The chemical problem at this site is to satisfy oily and charged groups that lie side by side. The target, a DUF2218 domain-containing protein from Rhizobium, offers a largely helical surface where aromatic and aliphatic side chains mingle with acids and bases. The binder is an antibody Fv, numbered sequentially along each chain. Everything said here about structure and binding comes from computational prediction rather than measurement.

Target: MRHYVAEAFVAVTDAPCVAERICTWIRHFCGAIVTEGCDRILTFEDGRAIIRLTGDGLFFRVSARDLVTTYGIRALIEGSLLKLASSSAMSTKLFPAMVSHFVWSTTAWPTDTAG

Starting design: VH: QVQLQQSGPGLVKPSGTLSLTCAVSGASISDQSSQSWVRQSPGRGLEWIGGINFFGNTYYSPSLKSRVTMSVDQPKNQFSLHLTSVTAADTAVYYCARIEGYDEYWGQGTLVTVSS VL: DIQLTQSPSSLSVSVGDRVTITCRASQAIGNYLAWYQQKPGKAPKLLLYAASTLQSGVPSRFSGSGSGTDFTLTISSLQPEDFATYYCQHDYRRQFFGGGTKVEIK

Predicted complex (target, then binder):
């Protein structure tokens, strides 16, 4: 398995609500969105994302076979969070701390050279 | 101001190919968005034709899948619809649309008539 | 394949009436359900998404409810500008529209 794995956490006060809004934002890019307990599993052509509800917010794990796809999936999640955070109606209720401190930690798996 | 401008012929002969283009201004089609085509006829109401996302993946209505192709021209910031082997049942107003998460933008609509 | 069945196909109503339109999906679709308003000669306009979330700029007299297979659009007090055709749509990777409900003057 040759994958890039990116992980992040965002503090939110209503994790189910925020997770549902993210899934709605991303709905047209996924082949499937499956709920398993606290997890929302988003399947892409060349990658995958997990959105996990926690007591303090949302944990994200993105995996893909290449960095470009990893960045694409990350960008979808980031875009939905920034849109929610910039909405005057809900931003302070959903994001008490900061979306601006949303940071990915990326782990690259070894790849075979030249193919 | 995001705007969608449609172009293409409004008359197509039976068994021919319907071809429409949608030009996007005010946003890049290579961004975090999905582009789609929808049509409307008196007998069937609104009918989604297909969509293409920023990863380049295409999804088509099952009833049209064998006859439809969508494509993107990134340099021109345009996306296109091709529907082959048309019949009178394909006479409709065709709309292009762009979806940015919760926001939607629609073209002006193009009446396409299939007539012998 | 998902089929959406709207009821009724048409309504004759007066200004001020409460209007209720239903949409039933052939299988469970979660809350991936949108409602559109369309006036003659115009493109459809998104009213609600995610079953119950009101689109920006849409009056609060519009509301939506439901999940799974059964969904409802409600107009609490119909205004003159609300005479139109309304469509539900399953709004996921593939999109499917209901047959429409025409709301017209009694």
């Amino acid at each position: 398995m040759r994958h890039y794995v990116a992980e992040a956490f965002v503090a939110v006060t209503d994790a189910p609500c925020v997770a549902e809004r993210i899934c709605t934002w991303i709905r047209h890019f996924c082949g499937a969105i499956v709920t398993e307990g606290c997890d929302r599993i988003l399947t892409f052509e060349d990658g995958r994302a997990i959105i996990r509800l926690t007591g303090d917010g949302l944990f994200f794990r993105v995996s893909a076979r290449d960095l470009v796809t990893t960045y694409g999936i990350r960008a979808l999640i980031e875009g939905s969070l920034l849109k929610l955070a910039s909405s005057s109606a809900m931003s302070t209720k959903l994001f008490p701390a900061m979306v601006s401190h949303f940071v990915w930690s990326t782990t690259a798996w070894p790849t075979d050279t030249a193919g | 101001q995001v705007q969608l401008q449609q172009s293409g012929p409004g008359l197509v002969k039976p068994s021919g190919t319907l071809s429409l283009t949608c030009a996007v201004s005010g946003a890049s089609i290579s961004d975090q968005s999905s582009q789609s085509w929808v049509r409307q006829s008196p007998g069937r109401g609104l009918e989604w034709i297909g969509g293409i996302n920023f990863f380049g993946n295409t999804y088509y209505s099952p009833s049209l899948k064998s006859r439809v192709t969508m494509s993107v021209d990134q340099p021109k910031n345009q996306f296109s619809l091709h529907l082959t082997s048309v019949t009178a049942a394909d006479t409709a107003v065709y709309y292009c649309a762009r979806i940015e998460g919760y926001d939607e933008y629609w073209g002006q609509g193009t009446l396409v008539t299939v007539s012998s | 394949d998902i089929q959406l069945t709207q009821s009724p196909s048409s309504l004759s109503v007066s200004v001020g009436d409460r209007v209720t339109i239903t949409c039933r999906a052939s299988q469970a679709i979660g809350n991936y359900l949108a409602w559109y308003q369309q006036k003659p000669g115009k493109a459809p306009k998104l009213l609600l998404y995610a079953a119950s979330t009101l689109q920006s700029g849409v009056p609060s007299r519009f509301s939506g409810s439901g999940s799974g297979t059964d969904f409802t659009l409600t107009i609490s007090s119909l205004q003159p500008e609300d005479f139109a055709t309304y469509y539900c749509q399953h709004d996921y990777r593939r999109q499917f529209f209901g047959g429409g409900t025409k709301v017209e003057i009694k």

Initially, heavy-chain Phe54 and Phe55 cover the target's Phe29, Gly72 and Leu76, while light-chain Asp91 pairs with the target's Arg27. Each candidate is built on the best design so far, the incumbent.

The first candidate takes heavy-chain Ile99 to Ser and Glu100 to Asp, and is predicted to bind much more loosely. Ile99 rests on the target's His28, while Glu100 only grazes its Trp25. No reliable pose emerges, but a small polar serine plausibly leaves the histidine uncovered.

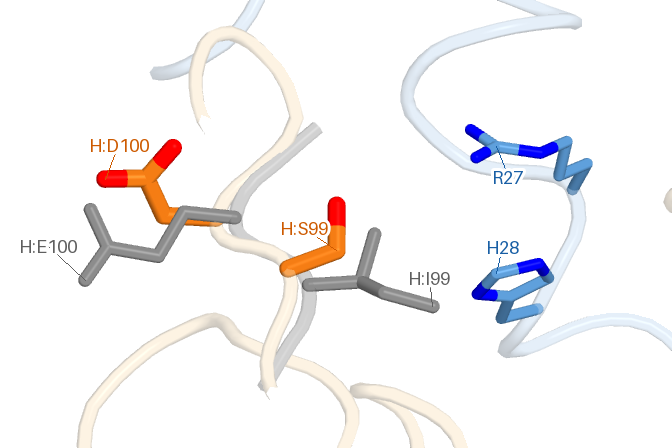
Heavy-chain Ile99 to Ser and Glu100 to Asp, overlaid on the earlier pose near target Arg27 and His28, with old side chains gray, new ones orange and target residues blue. Throughout, dashed lines are the polar contacts of just the one model drawn; the text counts only contacts that most of the models share.

The variant with heavy-chain Gly101 to Ile and light-chain Tyr32 to Phe is expected to bind far worse. In the incumbent, the glycine backbone hydrogen-bonds to the target's Arg27 and the tyrosine lies against that same arginine. Without a dependable model, neither substitution can be singled out.

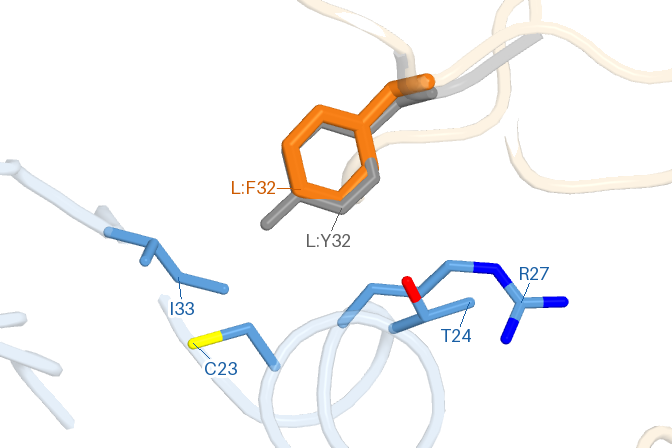
Light-chain Tyr32 to Phe, overlaid near target Arg27 and Ile33.

After heavy-chain Ile99 to Leu and light-chain Tyr92 to Phe, predicted binding weakens sharply. Tyr92 hydrogen-bonds to the target's His28 and Ile33 backbone, and Ile99 supports His28. Both substitutions are conservative, yet the complex cannot be placed confidently, and the contacts leave the cause open.

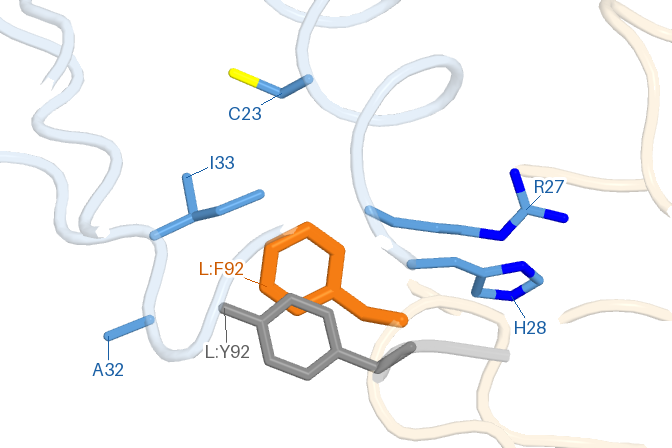
Light-chain Tyr92 to Phe, overlaid near target His28 and Ile33.

Between the incumbent and a candidate with heavy-chain Asn57 to Asp and light-chain Asp91 to Gln, prediction strongly prefers the incumbent. The pose is unresolved, but electrostatics suggests why: one substitution puts an acid beside the target's Glu45, and the other neutralizes the partner of its Arg27.

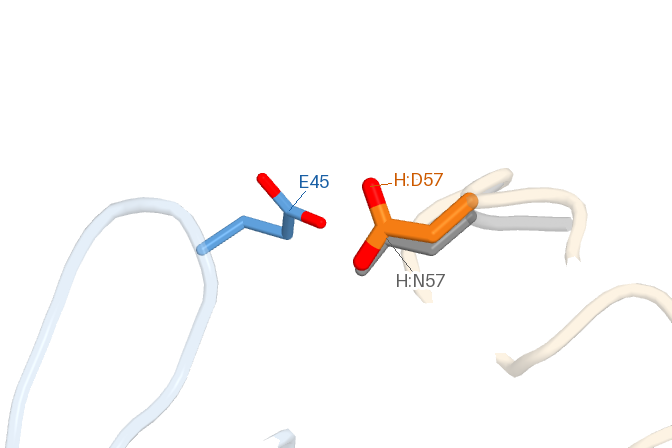
Heavy-chain Asn57 to Asp, overlaid near target Glu45.

Next come heavy-chain Gly101 to Pro and Tyr102 to Glu, giving a much looser predicted binder with no settled pose. Tyr102 had lain along the target's Arg21, Thr24 and Trp25. Proline restricts backbone geometry and may disturb the loop that reaches the target's Arg27.

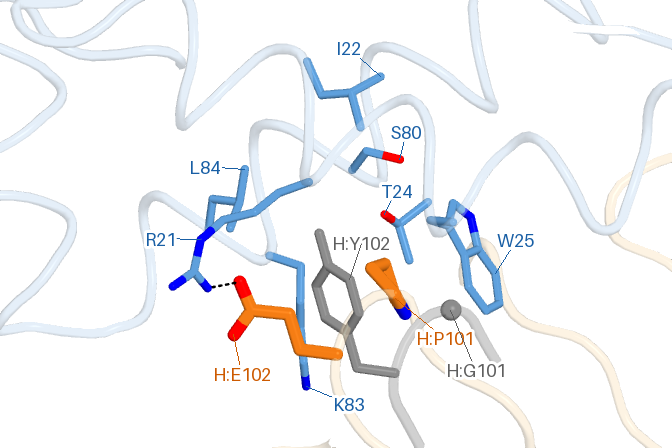
Heavy-chain Gly101 to Pro and Tyr102 to Glu, with target Arg21, Thr24, Trp25 and Lys83.

The candidate carrying heavy-chain Tyr59 to Phe and light-chain Asp91 to Val is expected to bind far worse, and yields no trustworthy complex. Tyr59 only skims the target, so suspicion falls on valine, which can replace neither the salt bridge to the target's Arg27 nor the side-chain hydrogen bonding available to aspartate.

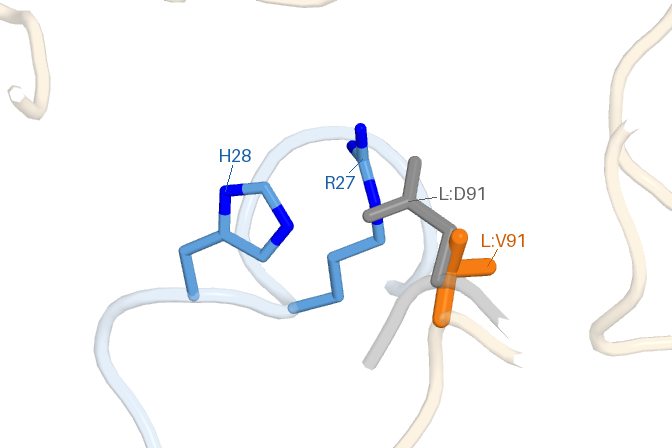
Light-chain Asp91 to Val, overlaid near target Arg27 and His28.

After heavy-chain Ile99 to Val and Gly101 to Lys, the binder is predicted to hold much more loosely. Its placement is uncertain, but valine offers the target's His28 less surface, and lysine brings positive charge near the target's Arg27 and Lys83.

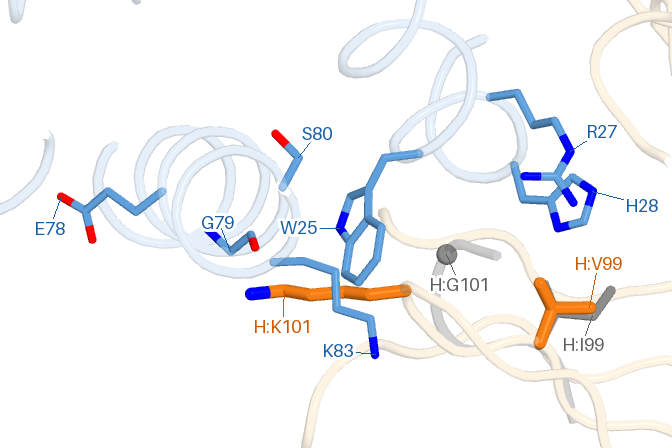
Heavy-chain Ile99 to Val and Gly101 to Lys, overlaid near target Arg27, His28 and Lys83.

Of the incumbent and the variant with heavy-chain Ser34 to Met and light-chain Thr53 to Ile, the better predicted binder is the variant, which takes over. Methionine meets the target's His28 as serine did, perhaps covering it more fully. Light-chain position 53 has no lasting target contact before or after, so its share is unknown.

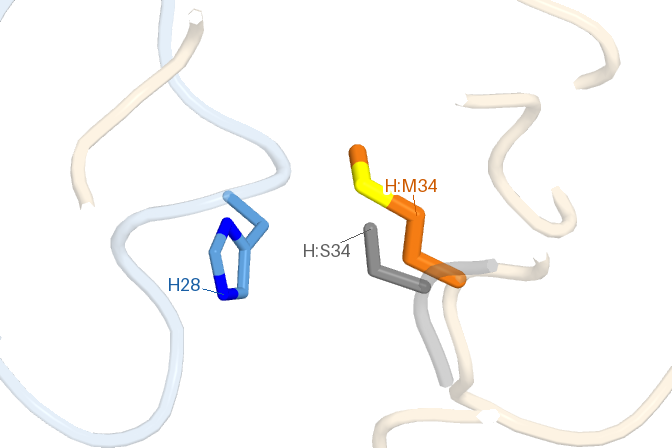
Heavy-chain Ser34 to Met beside target His28.

The next substitutions are heavy-chain Phe54 to His and Tyr59 to Ser, and predicted binding falls steeply, leaving no credible pose. Tyr59 merely brushes the target's Glu45, but Phe54 sits against its Phe29, Gly72 and Leu76. A polar imidazole presumably suits that oily patch poorly.

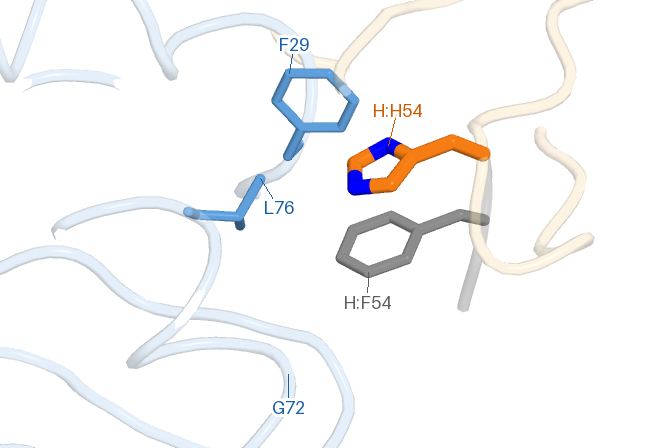
Heavy-chain Phe54 to His, with target Phe29, Gly72 and Leu76.

The variant with light-chain Tyr32 to Gln and Arg93 to Asn is computed to bind much worse. Tyr32 had leaned on the target's Arg27, and Arg93 on its Gly31. The new arrangement is undetermined, though these smaller amides may fail to cover the same surface.

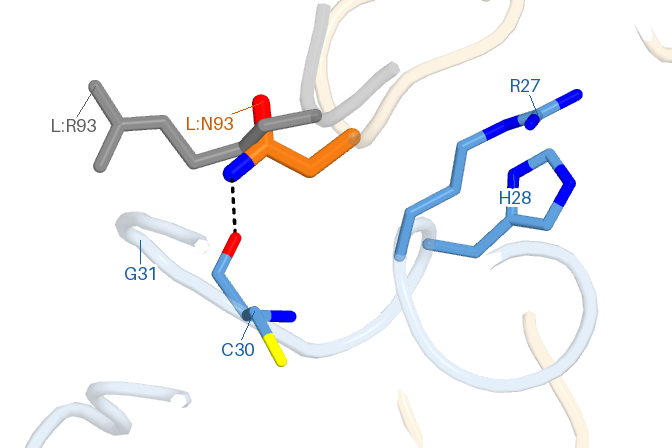
Light-chain Arg93 to Asn, with target Cys30 and Gly31.

After light-chain Tyr32 to Arg and Tyr92 to Lys, the binder is expected to be far weaker, with no convincing pose. Both tyrosines contact the target's Arg27, so flanking it with two positive charges could well be repulsive.

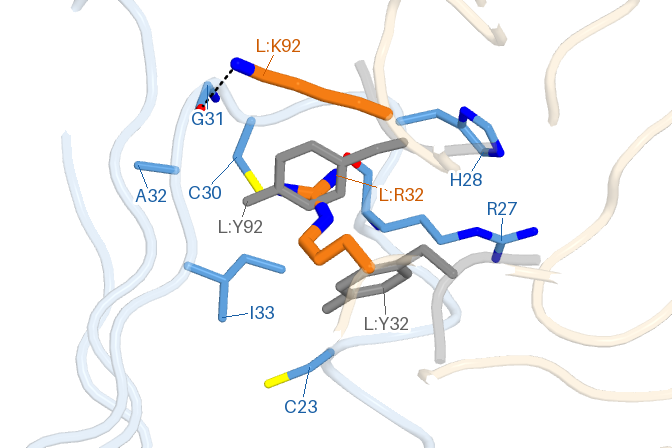
Light-chain Tyr32 to Arg and Tyr92 to Lys, with target Arg27, His28 and Ile33.

Set against the incumbent, heavy-chain Gly101 to Ile with light-chain Tyr92 to Gly gives the better predicted binder, and both are kept. Ile101 gives up the hydrogen bond to the target's Arg27 but nestles against its Trp25, Gly79 and Lys83. Gly92 loses the tyrosine's packing and hydrogen bonds, and light-chain Asp91 its hydrogen bond to the target's His28. Meanwhile heavy-chain Tyr102 shifts from the target's Thr24 toward Ser80 and Lys83. The same isoleucine fared badly earlier, so its value appears to depend on its company; removing the light-chain ring may let the binder resettle.

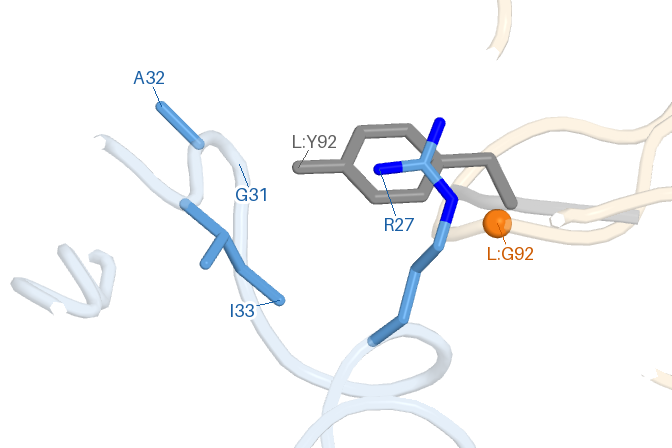
Light-chain Tyr92 to Gly, with target Arg27 and Ile33.

Here the substitutions are light-chain Asp91 to Asn and Arg93 to Ile, and the predicted binder is much looser. Asn91 still touches the target's His28, and Ile93 adds the target's Phe29 to arginine's contacts with Cys30 and Gly31. Packing therefore does not explain the drop. Lost charge near the target's Arg27 and Glu45 might, although neither old residue forms a salt bridge in this comparison.

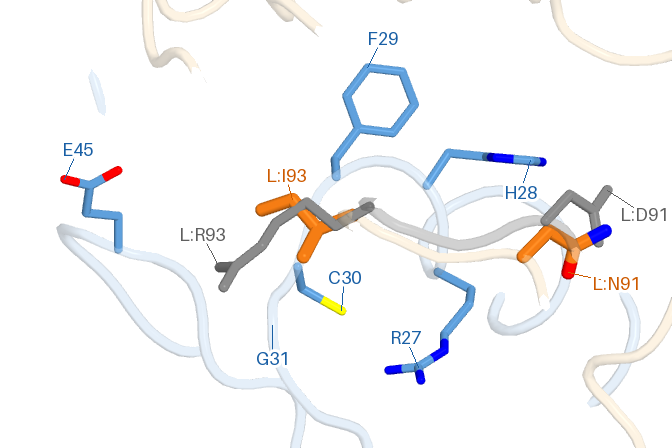
Light-chain Asp91 to Asn and Arg93 to Ile, with target Arg27, Phe29, Gly31 and Glu45.

The candidate with heavy-chain Met34 to Asn and Ile99 to Gln is predicted to bind far worse, and cannot be positioned reliably. Both original side chains press on the target's His28, and polar amides may make a poor seat for its ring.

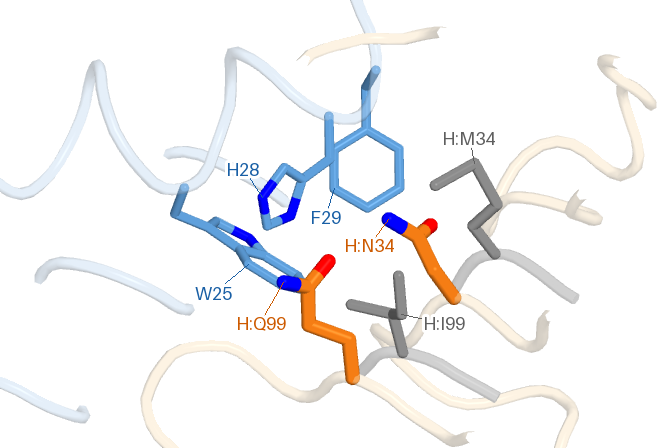
Heavy-chain Met34 to Asn and Ile99 to Gln, with target Trp25 and His28.

After heavy-chain Glu100 to Asp and Tyr102 to Glu, the candidate is predicted to bind more tightly and becomes the incumbent. Asp100 grazes the target's Trp25 as before. Glu102 trades the tyrosine's packing and its hydrogen bond to the target's Ser80 for a salt bridge with Lys83, a plausible source of the gain, while heavy-chain Met34 slips off the target's His28. Both substitutions appeared in earlier losing pairs, so partners and background seem to matter.

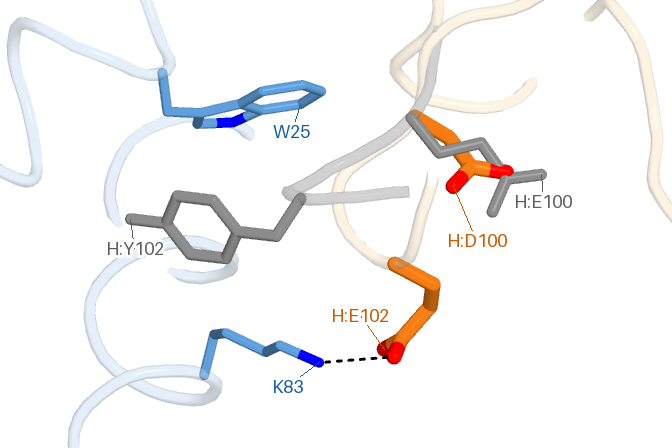
Heavy-chain Glu100 to Asp and Tyr102 to Glu near target Trp25 and Lys83, with the old binder overlaid on the new pose.

Of the incumbent and the candidate with heavy-chain Gln32 to Pro and light-chain Asp91 to Glu, the candidate is predicted to bind better and is carried forward. Pro32 only skims the target's Ala75 and Leu76, where glutamine packed. Glu91 loses a backbone hydrogen bond to the target's Arg27 but keeps the salt bridge and now lies against that arginine as well as His28. Extra reach with the same charge may help, though proline could also contribute by stiffening its loop.

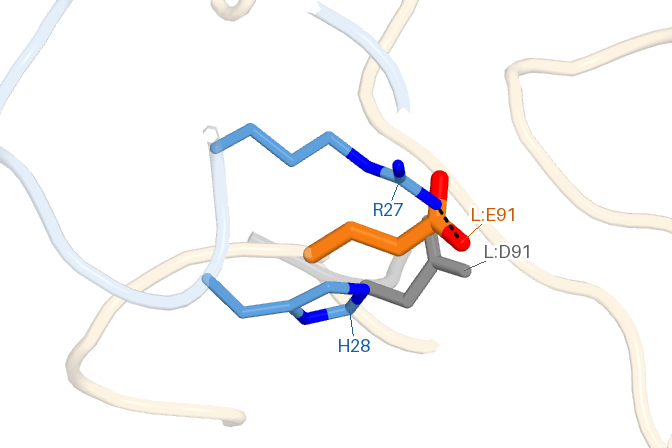
Light-chain Asp91 to Glu, with target Arg27 and His28.

With light-chain Tyr32 to Thr and Gly92 to Tyr, the result is a much looser predicted binder. Thr32 keeps contact with the target's Arg27 but loses Ile33, and the restored Tyr92 meets the target's Gly31 without regaining its former hydrogen bonds. Heavy-chain Tyr59 also leaves the target's Glu45. New hydrogen bonds elsewhere, to the target's Arg27 and Lys83, apparently do not compensate.

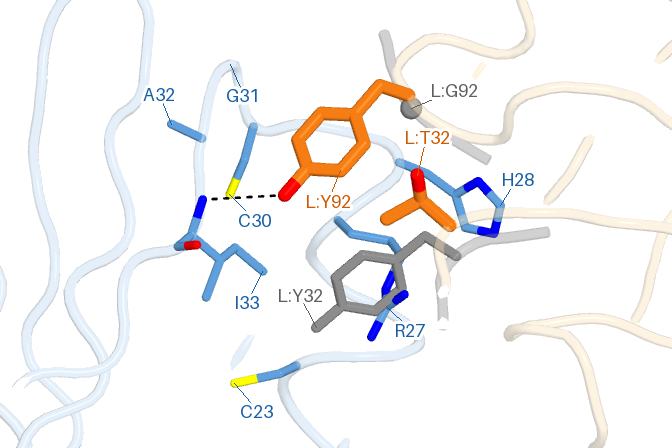
Light-chain Tyr32 to Thr and Gly92 to Tyr, with target Arg27, Gly31 and Ile33.

The variant with heavy-chain Pro32 to Val and light-chain Arg93 to Tyr is expected to bind far worse, and has no well-defined pose. Pro32 contributes little direct contact, whereas Arg93 lies on the target's Phe29 and Cys30 and pairs with its Glu45. Tyrosine cannot supply that charge, which may account for the loss.

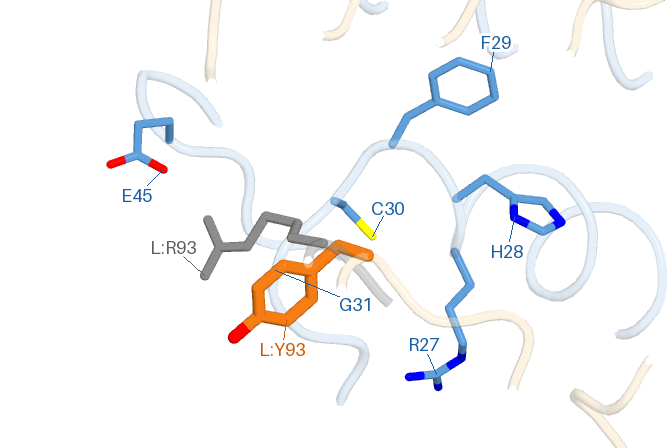
Light-chain Arg93 to Tyr, with target Phe29, Cys30 and Glu45.

The best design overall thus carries heavy-chain Pro32, Met34, Asp100, Ile101 and Glu102 with light-chain Ile53, Glu91 and Gly92. It is predicted to bind far better than the start, with a confidently modelled interface.

Final design: VH: QVQLQQSGPGLVKPSGTLSLTCAVSGASISDPSMQSWVRQSPGRGLEWIGGINFFGNTYYSPSLKSRVTMSVDQPKNQFSLHLTSVTAADTAVYYCARIDIEDEYWGQGTLVTVSS VL: DIQLTQSPSSLSVSVGDRVTITCRASQAIGNYLAWYQQKPGKAPKLLLYAASILQSGVPSRFSGSGSGTDFTLTISSLQPEDFATYYCQHEGRRQFFGGGTKVEIK

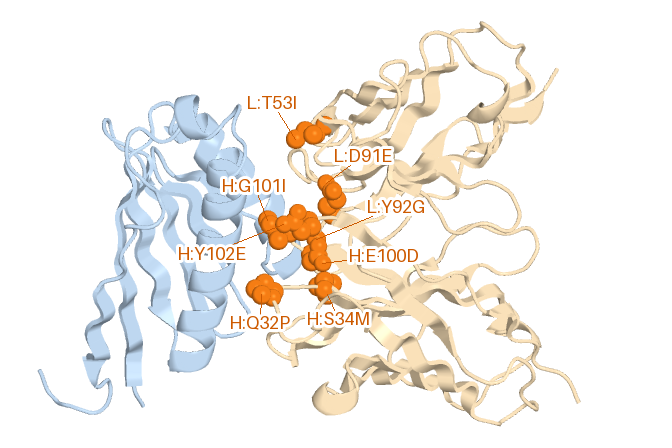
The final complex, with the target pale blue, the binder pale orange and side chains that differ from the start as orange spheres.

For this target, the predictions favor nonpolar packing bordered by matched charges. Heavy-chain Phe54 and Phe55 cover the target's patch around Phe29, Gly72 and Leu76, heavy-chain Ile99 supports its His28, and heavy-chain Ile101 fits between its Trp25 and Lys83. Light-chain Tyr32 lays an aromatic ring against the target's Arg27 and Ile33, and glycine suits light-chain position 92 when heavy-chain Ile101 is present. Around these, the models favor glutamate at light-chain 91 for the target's Arg27, glutamate at heavy-chain 102 for its Lys83, and arginine at light-chain 93 for its Glu45.

They disfavor like charges near those target residues, neutral side chains at light-chain 91 or 93, and histidine at heavy-chain 54. Every candidate replacing heavy-chain Ile99 or light-chain Tyr32 also loses, even when the substitution is conservative. Because all substitutions come in pairs, these preferences remain inferences about combinations.